Biochemist: The target is serine acetyltransferase from Paenibacillus: MESYRKNGTTFLNHLHSDQYAIFLWFLSNTVWKESGNTALANKIFYINKALHGFSCMYDTNLPNIFLLFHTVGTVLGKAEYSDFLVVGQGSTVGAQNGIYPKLGKGVSLLPYSSIVGNCIIGDRVSVGIGASVYEKNIESGMVVYREMDGSIRCKFKQRCWAQQHFLIDI

The starting minibinder is: MDELEEIAEQFIEPAAELLISLFKDDDDDDDDDELSEEEQEYIERLLKKLYKRFAKRLRFFALFKYNKEKQ

Structural biologist: All the structures and binding effects we discuss come from computation, not from measurement at the bench.

Biochemist: The first candidate makes the binder replacements P14V and R57F. What happens?

Structural biologist: P14 grazes target Y20, while R57 lies against target F26 and N64 and hydrogen-bonds to the P63 backbone. The pair is predicted to be helpful and is carried forward. The binder shifts, V14 has no steady contact, and F57 meets target I22, F26 and F66. An aromatic ring plausibly suits that hydrophobic patch, though removing proline may also steady the first helix.

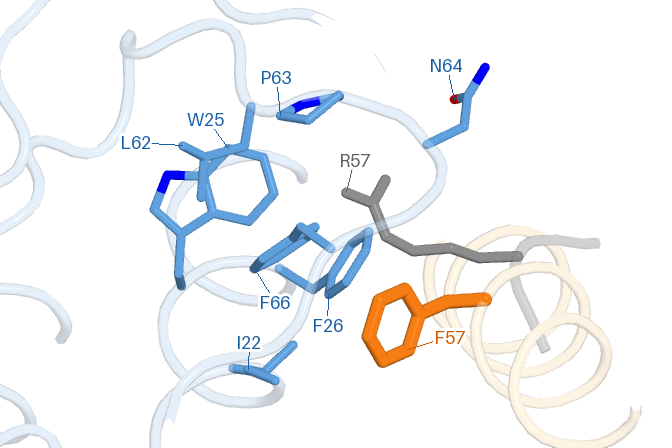
R57F near target I22, F26 and F66, with the old side chain gray, the new one orange and target residues blue. Throughout, dashed lines are the polar contacts of just the one model drawn; some don't hold up in repeat predictions, and the text doesn't count them.

Biochemist: What about L19W with Y42H?

Structural biologist: L19 rests on target L27 and L40, and Y42 hydrogen-bonds to target S35. This is predicted to be very harmful, leaving no reliable binding pose. Tryptophan may be too bulky between those leucines, but the replacements cannot be separated.

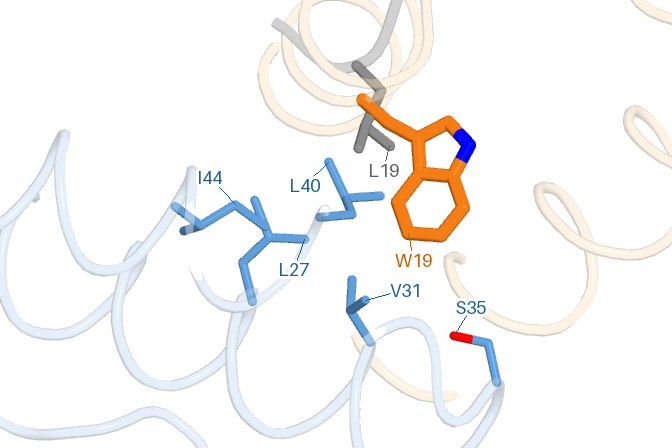
L19W beside target L27 and L40.

Biochemist: And L22R, L50H and E69G?

Structural biologist: L22 contacts target L40 and I47, L50 contacts target F23, F26 and L27, and E69 has no regular partner. The prediction is severe harm. The binder moves, R22 only brushes target I47 and L51, and H50 hydrogen-bonds to target E34. Polar side chains probably serve both hydrophobic sites poorly.

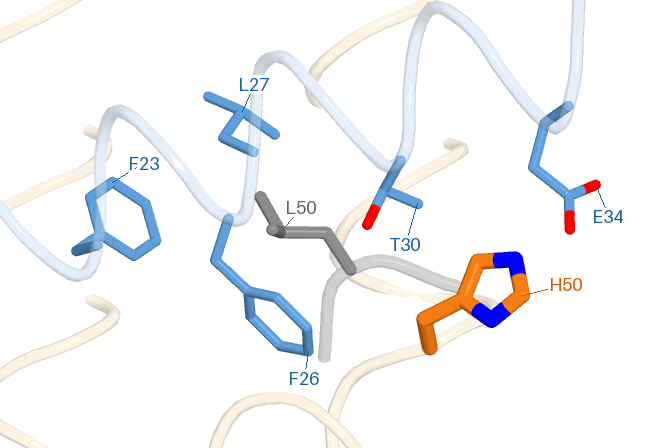
L50H with target F23, F26, L27 and E34.

Biochemist: How do L46F, F57M and K70I fare?

Structural biologist: L46 touches target T30, V31 and E34, F57 sits in its hydrophobic patch, and K70 is off the interface. Together they are predicted to be very harmful, and no dependable pose emerges. Crowding at 46 or losing the ring at 57 could be responsible.

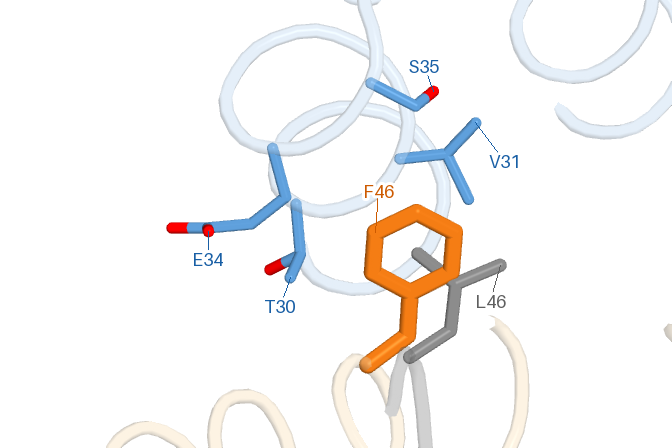
L46F near target T30, V31 and E34.

Biochemist: S21E alone?

Structural biologist: S21 makes no lasting target contact. The replacement is predicted to be harmless, but is not kept. Glutamate finds no partner either, which likely explains the indifference.

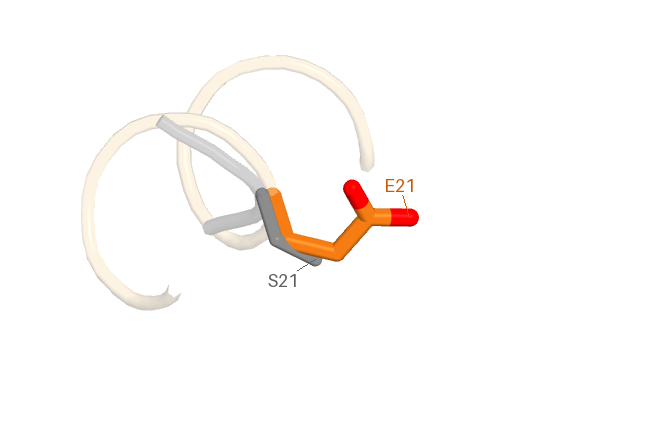
S21E, with no target residue close enough to draw.

Biochemist: What does R53N do?

Structural biologist: R53 leans on target F26 and hydrogen-bonds to N29 and T30, close to the target's positive K33. Asparagine is predicted to be harmful. The pose shifts, and of those contacts only F26 remains. Arginine's long reach and hydrogen bonds apparently outweigh any repulsion from K33.

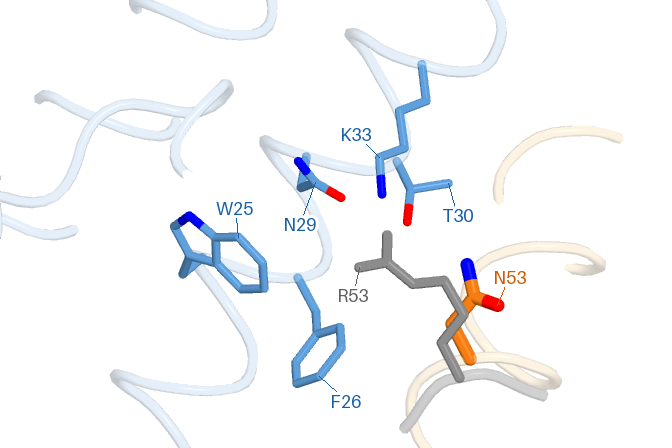
R53N facing target F26, N29, T30 and K33.

Biochemist: Take L50I, A62M and E69Q.

Structural biologist: L50 spans target F23, F26 and L27, A62 skims target L167, and E69 has no steady partner. This candidate is predicted to be harmful. In the shifted pose, I50 keeps only L27 and M62 just reaches target Q19. Shape may matter at 50 as well as hydrophobicity, although the other replacements could contribute.

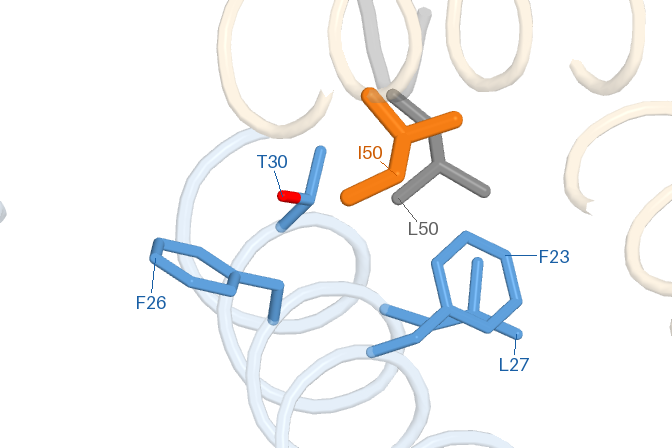
L50I beside target F23, F26 and L27.

Biochemist: What of A15Y, R45D and F61N?

Structural biologist: A15 nestles against target F23 and L27, R45 forms a salt bridge with target E34, and F61 touches target L67. Harm is the predicted result. The binder repositions, with Y15 on target Y20, F23 and L24, and N61 hydrogen-bonded to the target backbone at N64 and F66. These gains may not repay the lost salt bridge and altered packing.

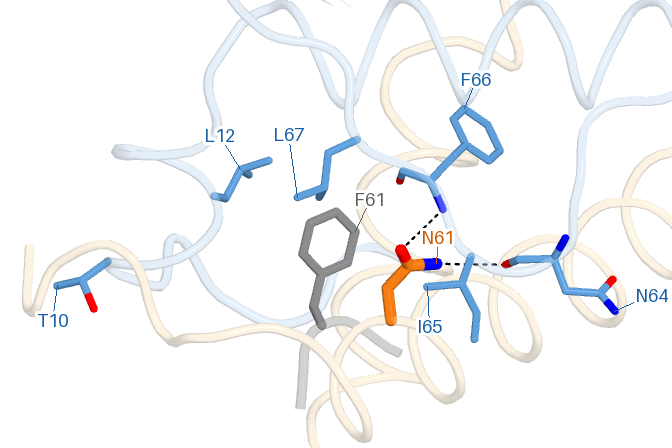
F61N near target N64, I65, F66 and L67.

Biochemist: Suppose we make L18E and L19A.

Structural biologist: L18 lightly contacts target L24, L27 and I47, while L19 sits against target L27 and L40. The combination is predicted to be severely harmful, with no trustworthy pose. It probably strips hydrophobic packing while placing a charge beside a nonpolar surface.

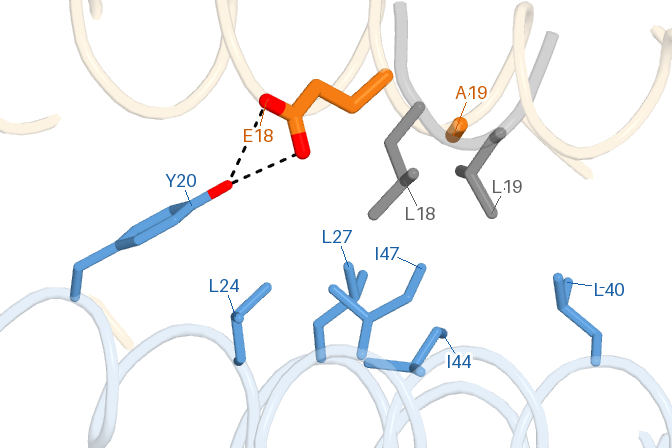
L18E and L19A with target L24, L27, L40 and I47.

Biochemist: And K65T by itself?

Structural biologist: K65 lies against target F166 and L167. Threonine is predicted to be helpful, and joins the best design so far. It only grazes target H165, F166 and L167, so the contacts do not explain the gain.

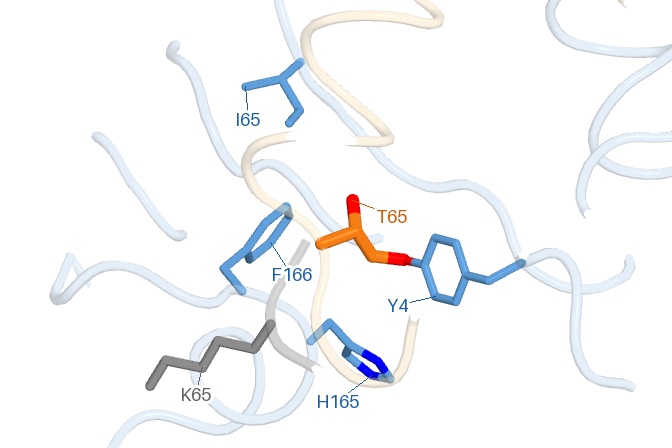
K65T near target H165 and F166, with the old binder laid onto the new pose.

Biochemist: How about K24R with Y42E?

Structural biologist: K24 has no stable target contact. Y42 hydrogen-bonds to target S35 and touches L40. The two are predicted to be harmless, and are not adopted here. E42 scarcely reaches S35, but binder R45 gains a salt bridge with target E34, perhaps compensating.

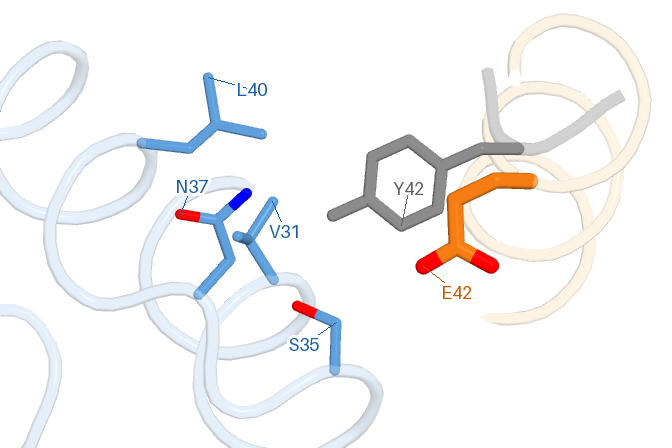
Y42E beside target S35, N37 and L40.

Biochemist: What follows from L19R, Y42F and F60M?

Structural biologist: L19 contacts target L27 and L40, Y42 target S35 and L40, and F60 target N64 and I65. They are predicted to be highly harmful, and the pose becomes uncertain. Since 42 tolerates glutamate, I suspect the charge at 19, though it is not isolated.

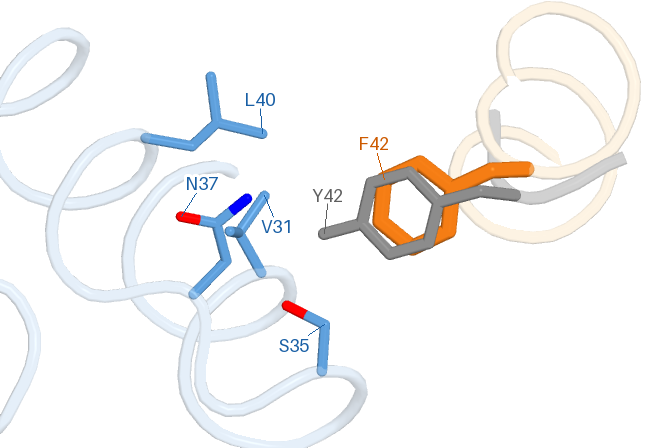
Y42F near target S35 and L40.

Biochemist: E3D and Q10F?

Structural biologist: E3 makes a salt bridge with target R5, and Q10 has no consistent partner. Predicted to be harmless, this pair is left aside. D3 loses the bridge while F10 reaches target Y20. The effects may cancel, or both may be minor.

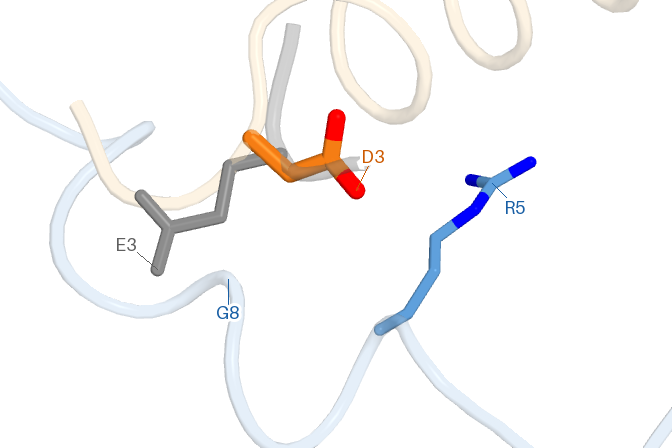
E3D with target R5 and G8.

Biochemist: What about E3A, Y42E and F61L together?

Structural biologist: E3 pairs with target R5, Y42 contacts target S35 and L40, and F61 rests on target L67. This set is predicted to be helpful, and all three are carried forward. A3 loses the bridge, E42 brushes S35, L61 meets target I65, and binder R45 again pairs with target E34. Y42E brought no gain alongside K24R, so a better fit at 61 or alanine's helix preference may contribute.

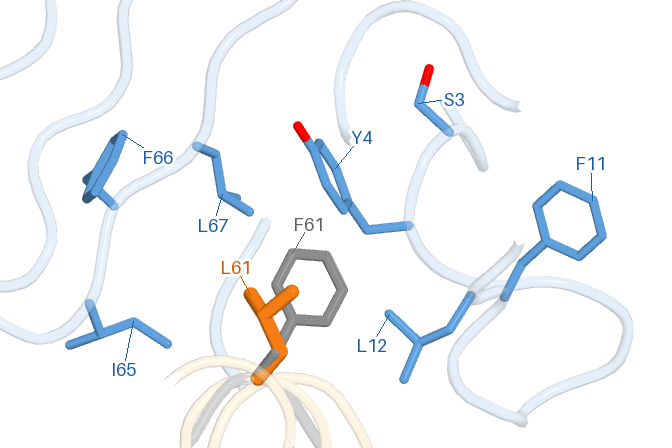
F61L beside target I65, F66 and L67.

Biochemist: And L18P with R53K?

Structural biologist: L18 skims target L24, L27 and I47, and R53 contacts target F26, N29 and T30. Here the predicted harm is large. The binder shifts, P18 loses contact, and K53 trades its hydrogen bonds for a salt bridge with target E34. Proline likely distorts the first helix, and losing arginine may add to the cost.

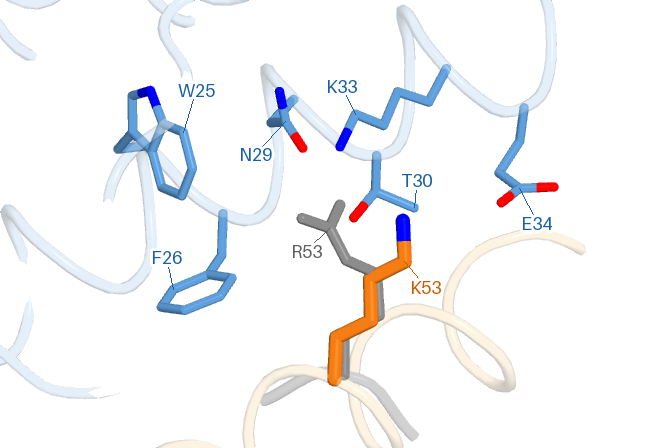
R53K near target N29, T30 and E34.

Biochemist: How does L46V with F60K turn out?

Structural biologist: L46 touches target V31, and F60 touches target N64 and I65. The candidate is predicted to be harmless and is not retained. V46 keeps V31, while K60 keeps only N64. Binder E42 gains hydrogen bonds to target S35 and N37, possibly offsetting salt bridges lost by binder D26 and R45.

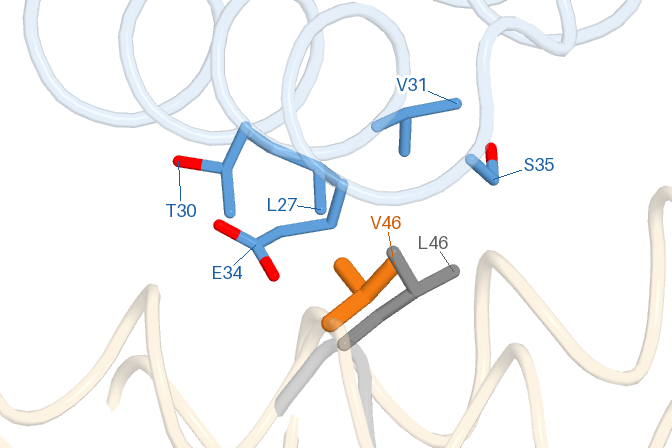
L46V with target T30, V31 and E34.

Biochemist: And L46V on its own?

Structural biologist: Again the leucine starts against target V31. The replacement is predicted to be harmless, so the best design so far stands. Valine preserves that contact, E42 gains the same hydrogen bonds, and R45 loses its bridge. A smaller hydrophobic residue seems sufficient.

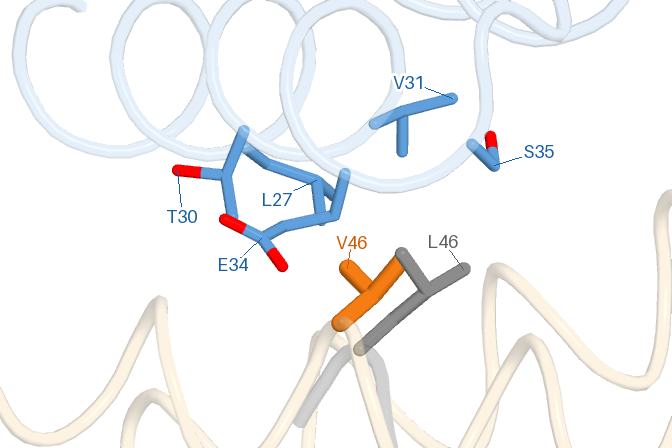
L46V beside target V31 and S35.

Biochemist: What about L18I, K24R and K52R?

Structural biologist: L18 grazes target L24, L27 and I47, and neither lysine has a steady target partner. All together are predicted to be harmless, and none is kept. I18 settles against L27 and the arginines stay off the interface, as one might expect of conservative replacements.

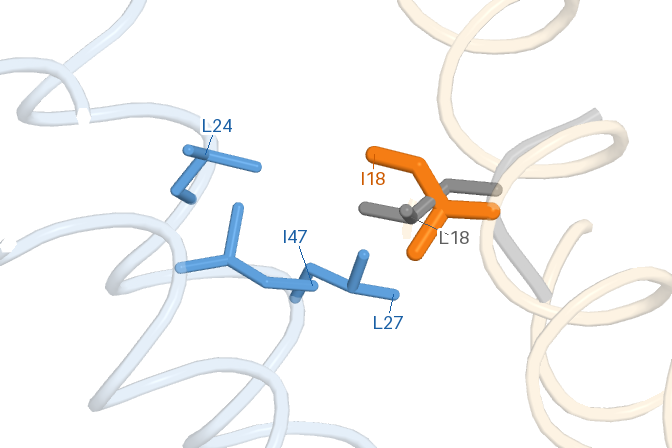
L18I near target L24, L27 and I47.

Biochemist: Which design is best overall?

Structural biologist: The one carrying E3A, P14V, Y42E, R57F, F61L and K65T. It is predicted to be far better than the start, with a confidently modelled interface: MDALEEIAEQFIEVAAELLISLFKDDDDDDDDDELSEEEQEEIERLLKKLYKRFAKFLRFLALFTYNKEKQ

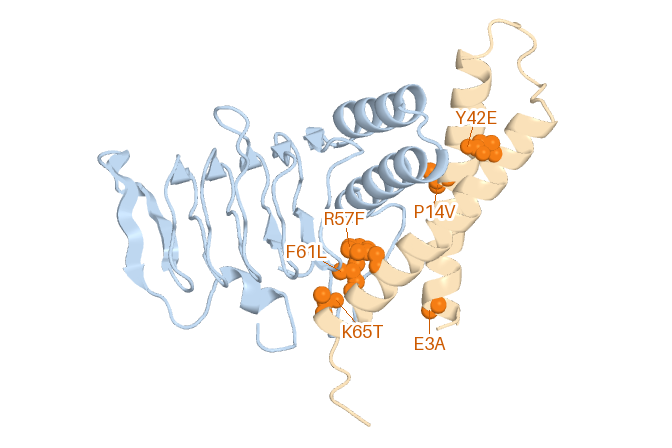
The final complex, with the target pale blue, the binder pale orange and side chains that differ from the start as orange spheres.

Biochemist: So what does this target want from a binder?

Structural biologist: The predictions favor two helices covering the hydrophobic surface around target F23, F26, L27 and L40. Binder F11, A15, L19, L22, L50 and F54 supply that packing, with F57 extending it to target I22 and F66. Binder L61 and F64 meet target I65, and F64 also forms a backbone hydrogen bond with target L167.

At the polar edge, they favor arginine at 53 for target N29 and T30, positive residues at 45 and 49 near target E34, and threonine over lysine at 65. Positions 21, 24, 42, 52 and 60 tolerate some change, and 46 accepts valine.

They argue against shortening R53 and, on evidence from combined replacements, against charge or proline at 18, moving away from leucine at 19, 22 or 50, and extra bulk at 15 or 46.